# Design review: a nanobody against a DUF6197 family protein

The target, a DUF6197 family protein from Actinomycetes: MNTAEILAKAADVIEKQGWAQGSFFERPTGDDGLPDLSIDARTCPVCARGGISVAVGQLPTFGDGAYVEADAIADWEVVATAEKVFADYLAAREGWPADRTMRPDIEYWNDTSERTAEEVVAALRDCASHVRDAV

The starting nanobody: QVQLQESGGGLVQAGGSLRLSCAASGNIFGISIYGWYRQAPGKEREFVAGITSGGTLYADSVKGRFTISRDNAKNTVYLQMNSLKPEDTAVYYCAAYDGSLYEIYWGQGTQVTVSS

Predicted structure:
């Protein structure tokens, strides 16, 4: 999958499975009031970054990437590229600094209290279209 | 900016052991994953082992023989390689992923040669 396909798929993931704020994914609570660990995290509600990981079949966390099969590490470069492209897209759209060390990150944007799932889905799809149209 | 410096490579006989080190320096506070990759002549670079706060991961070809570990006080990641085989001969690369900047960093590599 190329970057545009990944970003479009991440939008589809969020639209289908739900959107998360404050965490990369939200695991459902079981009948005992604890997180239901039988649920595959890749099927849970996800934030924008979690959606990008799930779009390539990976767990929706940076740290949990170590639990995927060894050939999924090649997908880390593809995921990192897609995240970087989306972060640059958001920075341009929001008027954030060009210097990444001075910017808010994707999680800050995703977790803003007024943010909606519809805005995140639209931003991912718009970024995907922008990448597709670049020569 | 992150710099990764590998060390500990060399020549060893089959059945022997080596310990690789990867010293990380620079702006390392955003790094969430460290890993080891290897590239044999004429082959693609392949994953060997990874370490995160959530645990460790190994390629099937090295499970039970190699152990990845880290020393946070020294900002150093290790690869203990035991029961080495000629097919383990490769250049070994340290890698680090900074999830706050969306950057993957690579070391320059260290040669491991396993003679029969």
């Amino acid at each position: 999958m190329n970057t545009a396909e990944i970003l479009a798929k991440a939008a589809d993931v969020i639209e289908k499975q739900g959107w998360a704020q404050g965490s990369f994914f939200e695991r459902p609570t079981g009948d005992d009031g604890l997180p239901d660990l039988s649920i595959d995290a890749r099927t849970c509600p996800v934030c924008a970054r979690g959606g990008i990981s799930v779009a390539v079949g990976q767990l929706p966390t940076f740290g949990d990437g170590a639990y995927v099969e060894a050939d999924a590490i090649a997908d880390w470069e593809v995921v990192a590229t897609a995240e970087k492209v989306f972060a640059d897209y958001l920075a341009a759209r929001e008027g954030w600094p060009a210097d990444r060390t001075m910017r808010p990150d994707i999680e800050y944007w995703n977790d803003t209290s007024e943010r909606t799932a519809e805005e995140v889905v639209a931003a991912l799809r718009d970024c995907a279209s922008h990448v597709r149209d670049a020569v | 900016q992150v710099q990764l410096q590998e060390s500990g490579g060399g020549l060893v006989q089959a059945g022997g052991s080596l310990r690789l080190s990867c010293a990380a320096s620079g702006n390392i506070f955003g790094i969430s994953i460290y890993g080891w990759y290897r590239q044999a002549p004429g082959k693609e670079r392949e994953f060997v082992a990874g370490i995160t706060s959530g645990g460790t991961l190994y390629a099937d070809s090295v499970k039970g023989r190699f152990t990845i570990s880290r020393d946070n006080a020294k900002n150093t990641v290790y690869l203990q390689m035991n029961s080495l085989k000629p097919e383990d001969t490769a250049v070994y690369y340290c890698a680090a992923y900074d999830g706050s900047l969306y950057e993957i960093y690579w070391g320059q590599g260290t040669q491991v040669t396993v003679s029969s």

## The site

The site combines helices, which carry target Arg49, Trp76, Glu77, Ala80, Glu83, Lys84 and Arg100, with loop residues such as Phe62, Gly63 and Val68. The binder initially meets the helices mainly through CDR3, and the loops through CDR1, CDR2 and its framework.

Every structure and every effect on binding described here comes from computation, not experiment. Numbering is sequential along each chain, with no antibody scheme. Swaps always name binder positions, and each mutant is built on and compared with the working design, the best so far.

## The CDR3 tyrosines and neighboring loops

Mutant 1 combines Y97D and Y102F. Binder Tyr97 hydrogen-bonds to target Arg49 and Glu83 and packs against Phe62, Trp76 and Ala80. Binder Tyr102 lies among target Arg49, Glu83, Lys84, Ala87 and Ile106, and hydrogen-bonds to the Ile106 backbone. The pair likely disfavors complex formation strongly. No reliable pose emerges, perhaps because an acid replaces a ring near target Glu83 while position 102 loses its hydroxyl.

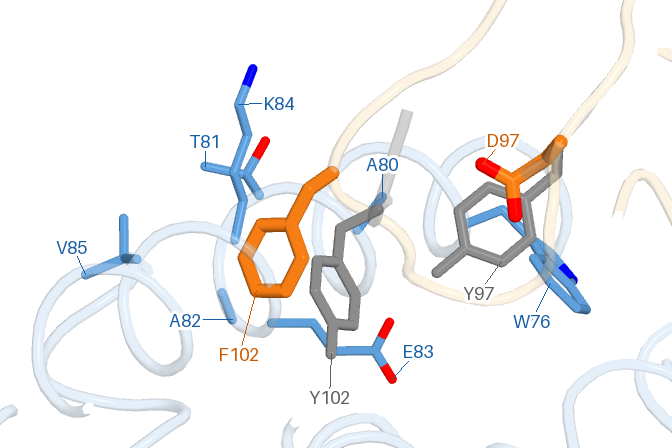
Y97D and Y102F overlaid on the earlier pose near target Trp76, Glu83 and Lys84, with old side chains gray, new ones orange and target residues blue. Here and below, any dashes link polar atoms that lie close in one sampled model; a bond that most other predictions lack is treated as absent in the text.

Mutant 2 changes the same tyrosines through Y97K and Y102P, and predicted affinity falls steeply. The binder cannot be placed with confidence. Lysine could in principle pair with target Glu83, but both rings are gone, and proline may also distort CDR3.

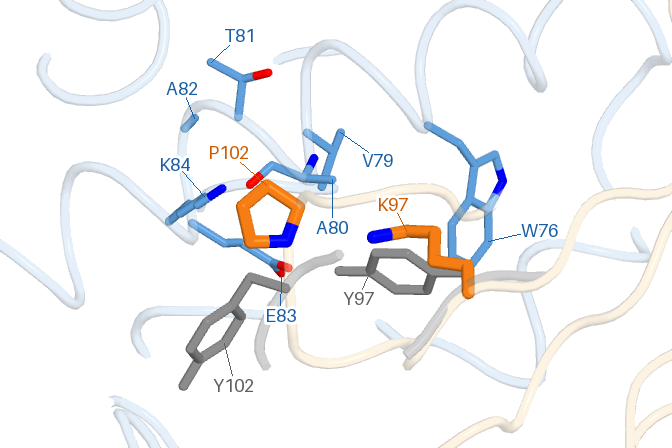
Y97K and Y102P overlaid on the earlier pose near target Trp76, Ala80 and Glu83.

Mutant 3 puts Y97I and Y102Q at these two contacts, and its complex is expected to form far less readily. Docking is again uncertain. Isoleucine offers nonpolar bulk and glutamine offers hydrogen bonds, but each supplies only part of what tyrosine does.

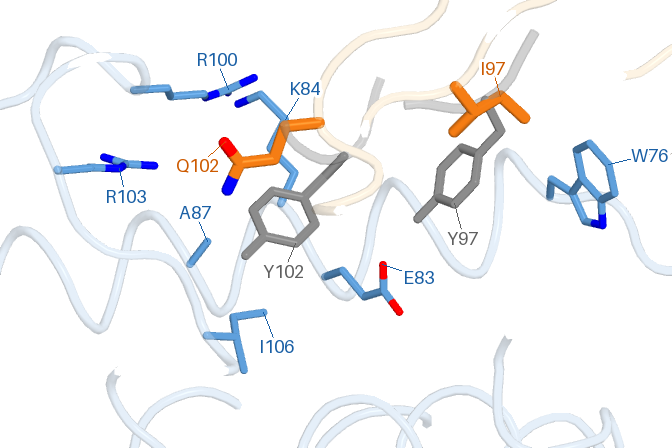
Y97I and Y102Q with target Trp76, Glu83, Lys84 and Ile106.

Mutant 4 makes F29S and I33V in CDR1. Binder Phe29 has no lasting contact with the target, while Ile33 rests against target Phe62 and Trp76. Predicted binding stays about level, and the working design is unchanged. Ser29 also stays clear, and Val33 keeps Trp76 but loses Phe62. Added packing by binder Tyr97 and Ile104 may compensate.

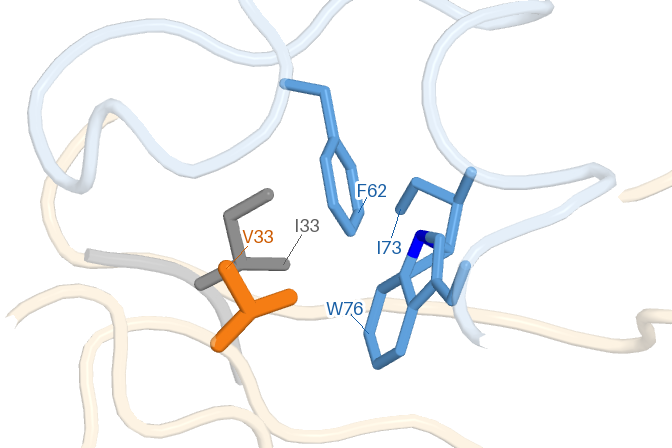
I33V with target Phe62, Ile73 and Trp76.

Mutant 5 pairs L57F, at a CDR2 leucine touching target Val68, with Y102R, at the tyrosine beside target Arg49 and Lys84. The swaps make predicted binding much weaker, leaving no dependable pose. Arginine may be repelled by those basic neighbors, although the bulkier Phe57 could contribute.

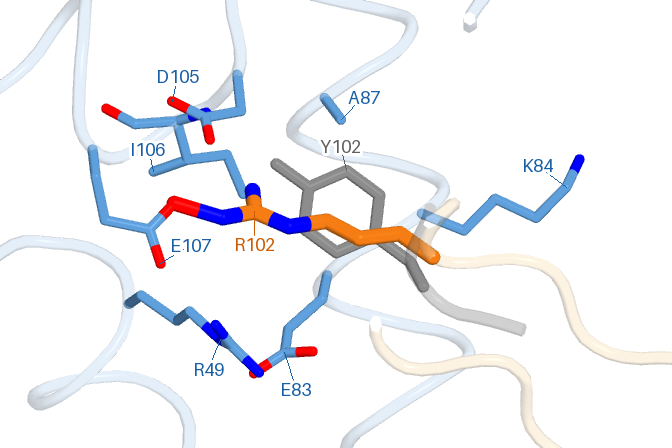
Y102R with target Arg49, Glu83, Lys84 and Ile106.

## Around the target's Trp76 helix and Gly63 loop

Mutant 6 carries G99K and I104V in CDR3. The backbone of binder Gly99 hydrogen-bonds to target Arg49, and Ile104 packs against target Glu77 and Ala80. Together the swaps likely favor complex formation, and both enter the working design. Lys99 keeps the backbone bond and reaches target Gly63, while Val104 trades Ala80 for Trp76. Binder Ser32, Thr52 and Tyr97 also gain contacts with the Gly63 loop. That closer engagement may explain the gain, but neither swap can be credited alone.

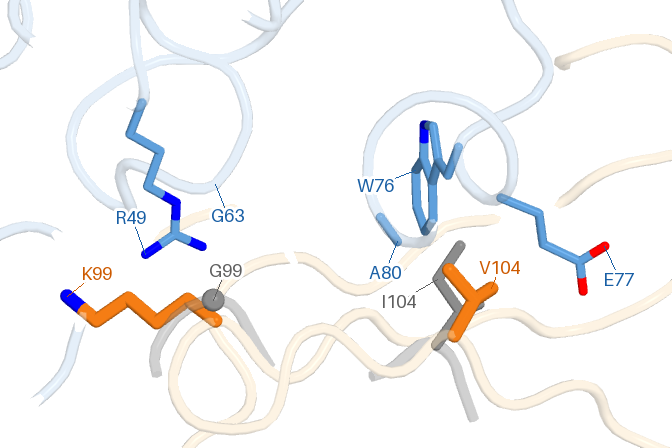
G99K and I104V with target Arg49, Gly63, Trp76 and Glu77.

Mutant 7 introduces T56L, where CDR2 grazes target Val68, and V104K, where valine meets target Trp76 and Glu77. Modelled affinity falls sharply, and no trustworthy pose results. Despite the nearby acid, lysine may be a poor substitute for compact nonpolar packing, though Leu56 could also be responsible.

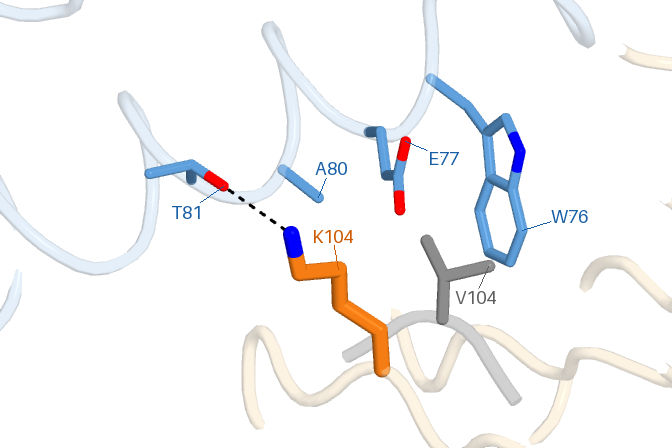
V104K with target Trp76, Glu77, Ala80 and Thr81.

Mutant 8 has S32N and V104E. Binder Ser32 hydrogen-bonds to the target Gly63 backbone, and Val104 sits against target Trp76 and Glu77. This complex is predicted to form much less readily, with its geometry unresolved. Glu104 would face a like charge in Glu77. Both charges at 104 now accompany large losses, suggesting a nonpolar preference, although neither is tested alone.

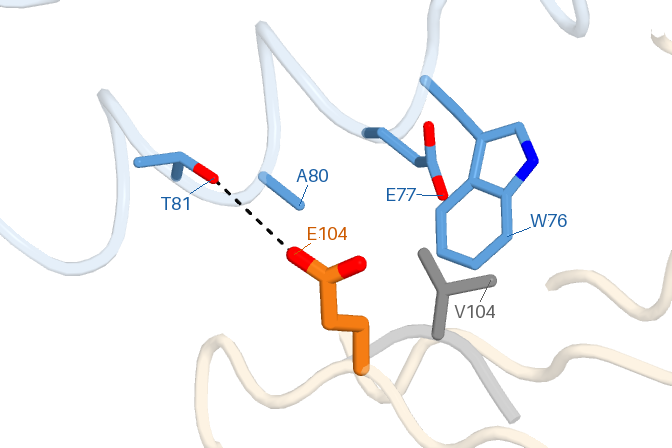
V104E with target Trp76, Glu77 and Ala80.

Mutant 9 combines I33P and L57G. Binder Ile33 contacts target Phe62 and Trp76, and Leu57 now contacts target Val68 and Ala70. Given these swaps, predicted binding rises, and both are carried forward. Pro33 keeps both aromatic partners, while Gly57 only brushes target Glu69 and Ala70. Binder Thr52 shifts its hydrogen bond from the target Gly65 backbone to that of Tyr67, and Ser32 loses its bond. The contacts do not clearly explain the gain; proline may stiffen CDR1, or glycine may let CDR2 settle.

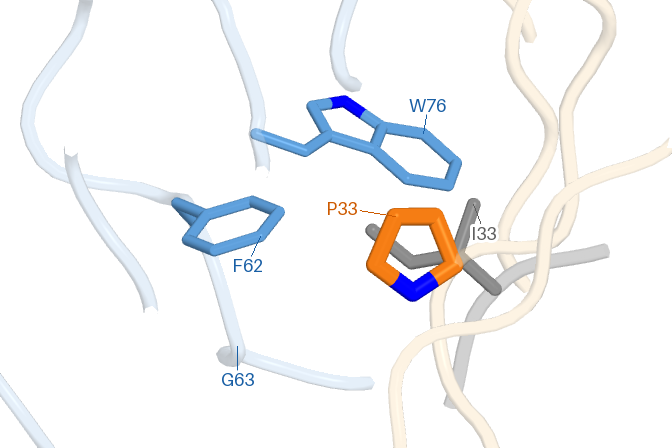
I33P with target Phe62, Gly63 and Trp76.

## CDR3 and the target's aromatic patch

Mutant 10 makes L101Y and Y102F. Binder Leu101 packs against target Arg100 and Thr101, and Tyr102 still bonds to the target Ile106 backbone. The pair makes computed binding far weaker, with no credible placement of the binder. The missing hydroxyl at 102, crowding at 101, or both may be responsible.

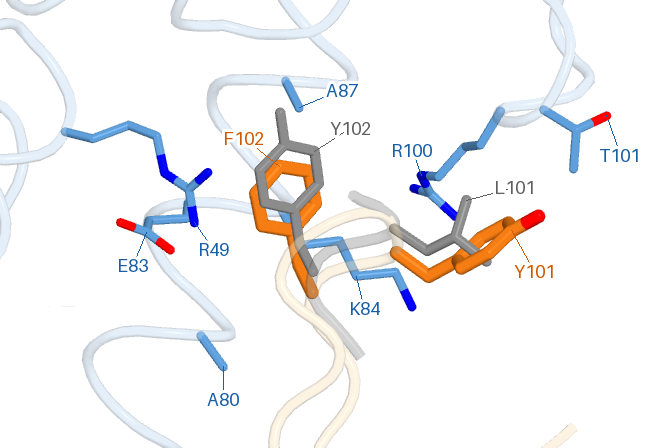
L101Y and Y102F with target Glu83, Lys84, Arg100 and Thr101.

Mutant 11 has the single swap P33R, at the proline against target Phe62 and Trp76. It likely disfavors complex formation. Arg33 keeps both partners, hydrogen-bonds to the target Thr61 backbone and forms a salt bridge with Asp71. However, binder Thr52 loses its bond to target Tyr67, and binder Tyr97 and Lys99 leave target Gly63. A long, charged side chain may cost more in rearrangement and lost hydration than its new bonds repay.

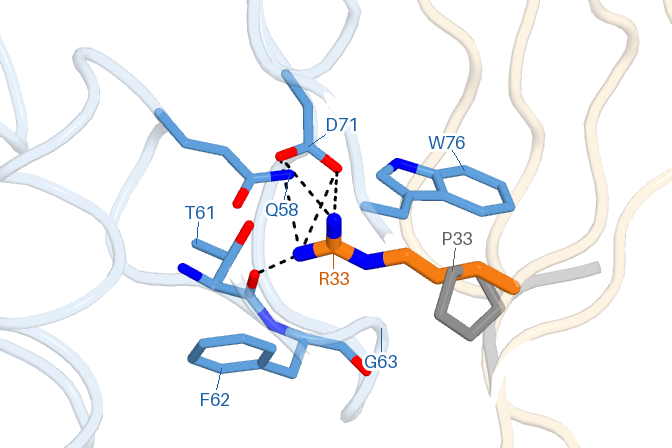
P33R with target Thr61, Phe62, Asp71 and Trp76.

Mutant 12 uses V104I to restore the original residue where valine touches target Trp76 and Glu77. Predicted affinity rises greatly, and this becomes the working design. Ile104 holds both partners and also reaches target Ala80. The pose shifts: the binder Tyr34 backbone hydrogen-bonds to target Trp76, and framework Tyr37 bonds to target Asp75 and the Glu77 backbone. Binder Thr52 and Ser53 lose bonds to the target loop, and Tyr97 loses its bond to Arg49. The extra carbon seems to support a better seating against the helix, which may depend on the other swaps already present.

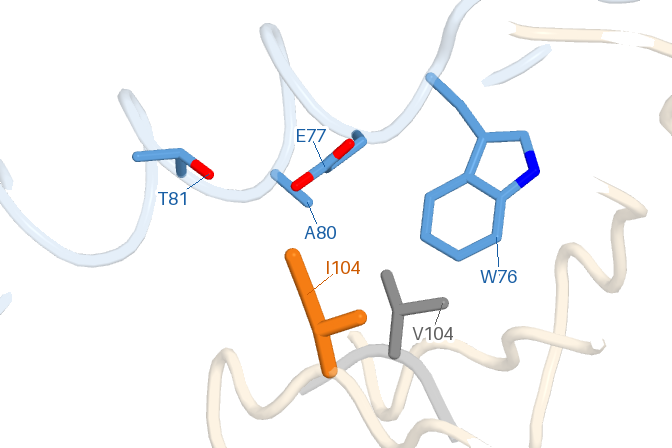
V104I with target Trp76, Glu77, Ala80 and Thr81.

Mutant 13 introduces T56D and Y102E. Binder Thr56 now shares a backbone-to-backbone hydrogen bond with target Ala72, and Tyr102 keeps its contacts from target Arg49 to Ile106. The complex is expected to form less readily. Asp56 loses the backbone bond. Glu102 forms a salt bridge with Arg49 and retains some packing, but loses the Ile106 bond and sits near target Glu107. Binder Arg45 also loses its salt bridge to target Glu77. With both charges nearby, an acid at 102 probably meets repulsion as well as attraction.

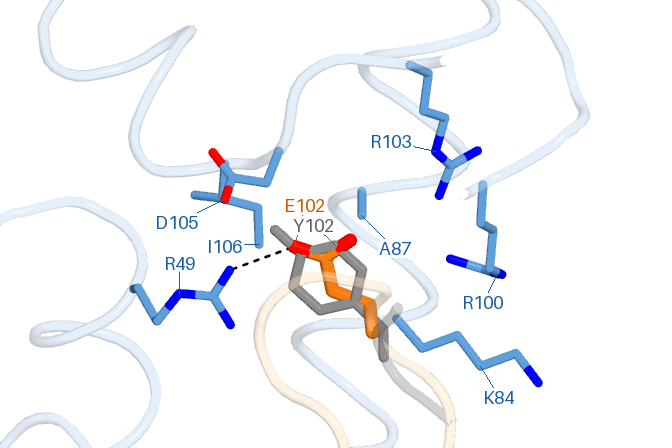
Y102E with target Arg49, Lys84, Ala87 and Ile106.

Mutant 14 combines Y97W and L101W. Binder Tyr97 packs against target Phe62, Trp76 and Ala80 and bonds to Glu83, while Leu101 meets target Arg100 and Thr101. Predicted binding drops heavily, and the pose becomes uncertain. Tryptophan may be too large at either position, and at 97 it also removes the hydroxyl.

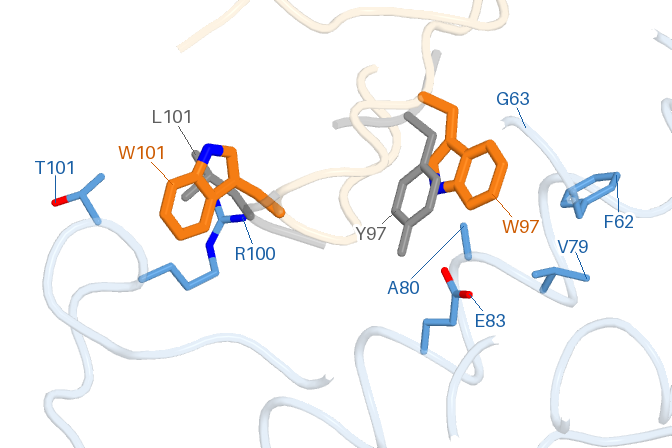
Y97W and L101W with target Phe62, Glu83, Arg100 and Thr101.

## The binder face opposite target Phe62, Ile73 and Trp76

Mutant 15 makes G50L and G54Y in CDR2. Binder Gly50 lightly touches target Ile73, and Gly54 skims target Gly63, Val68 and Ala72. The swaps make modelled binding much weaker. Leu50 reaches target Trp76, and Tyr54 reaches Asp64 and Gly65, but the backbone bonds of binder Tyr34 and Thr56 disappear, as does Thr52's packing against target Ile73. The added bulk probably prevents close approach.

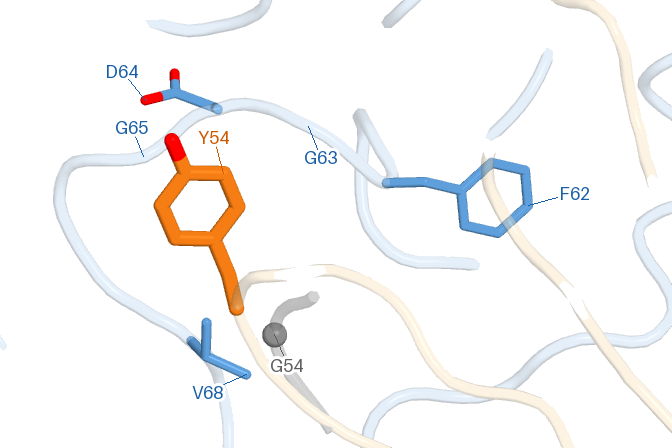
G54Y with target Phe62, Gly63, Asp64 and Gly65.

Mutant 16 pairs G35V, at a CDR1 glycine just touching target Trp76, with T56L, at the backbone bond to target Ala72. The pair likely disfavors complex formation strongly. Val35 packs against target Ile73 and Trp76, but the pose moves and Leu56 merely grazes Val68. Binder Tyr34 loses its bond to Trp76, and Tyr37 lets go of target Asp75. Valine may take space that Trp76 needs, though Leu56 has now appeared in two large losses.

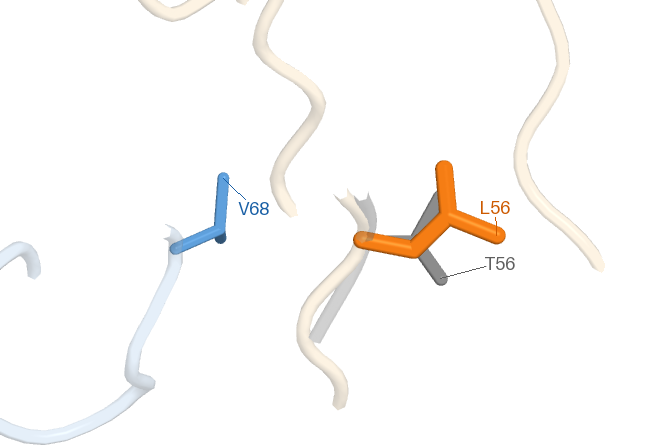
T56L near target Val68, with the old binder overlaid on the new pose.

Mutant 17 changes the binder through Y97D alone, at the ring that lies against target Phe62, Trp76 and Ala80 and bonds to Glu83. Expected affinity falls sharply. Asp97 keeps only the Trp76 packing and puts a negative charge beside Glu83. Binder Lys99 now pairs with Glu83 but approaches the like-charged Arg49, and binder Pro33 and Thr52 lose target Phe62. This isolated swap suggests that Tyr97 organizes the packing around it.

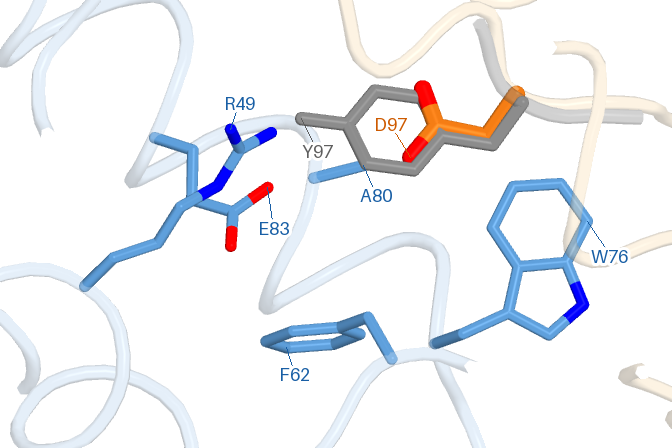
Y97D with target Arg49, Phe62, Trp76, Ala80 and Glu83.

Mutant 18 carries Y34V and T52Y. The binder Tyr34 backbone bonds to target Trp76, and Thr52 packs against target Phe62 and Ile73. The complex is predicted to form less readily. Val34 loses the bond, Tyr52 keeps only Phe62, and binder Ala95 and Ile104 leave Trp76, although Phe47 gains it. Either swap may disturb the fit around the tryptophan.

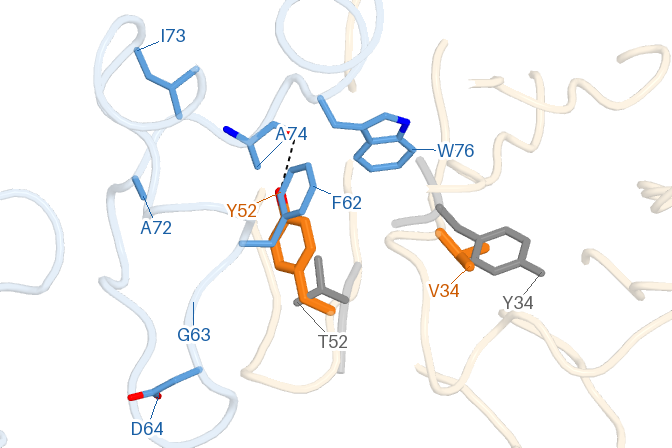
Y34V and T52Y with target Phe62, Ile73 and Trp76.

## What the target wants

Mutant 12 is the best design overall. It differs from the start by I33P, L57G and G99K, has a confidently modelled interface, and is predicted to bind far more strongly.

Its sequence: QVQLQESGGGLVQAGGSLRLSCAASGNIFGISPYGWYRQAPGKEREFVAGITSGGTGYADSVKGRFTISRDNAKNTVYLQMNSLKPEDTAVYYCAAYDKSLYEIYWGQGTQVTVSS

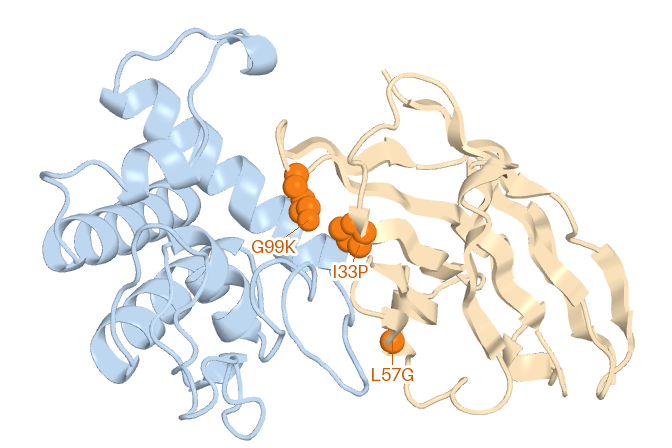
The whole final complex, with the target pale blue, the binder pale orange and side chains that differ from the start as orange spheres.

The predictions favor a close fit around target Phe62 and Trp76. Single swaps give the firmest evidence: on the binder, tyrosine is preferred to aspartate at 97, isoleucine to valine at 104, and proline to arginine at 33. Position 97 appears to need both a ring for packing and a hydroxyl for target Glu83, while 33 and 104 suit compact nonpolar side chains.

With less certainty, the predictions favor binder Tyr102 against target Arg49, Lys84 and Ile106, and Leu101 against target Arg100 and Thr101. Lys99 and Gly57 each arrive with another swap, so their individual value is unknown. The model also relies on backbone bonds from binder Tyr34 and Thr56, on Tyr37 beside target Asp75, and on salt bridges from binder Glu103 to target Lys84 and Arg100, Arg45 to target Glu77, and Lys63 to target Asp71.

The predictions argue against charge at binder positions 33, 97, 102 and 104, large rings at 101, and added bulk at 35, 50, 52, 54 and 56, though most of this evidence comes from paired swaps. New contacts, even salt bridges, repeatedly fail to make up for disturbing the existing fit.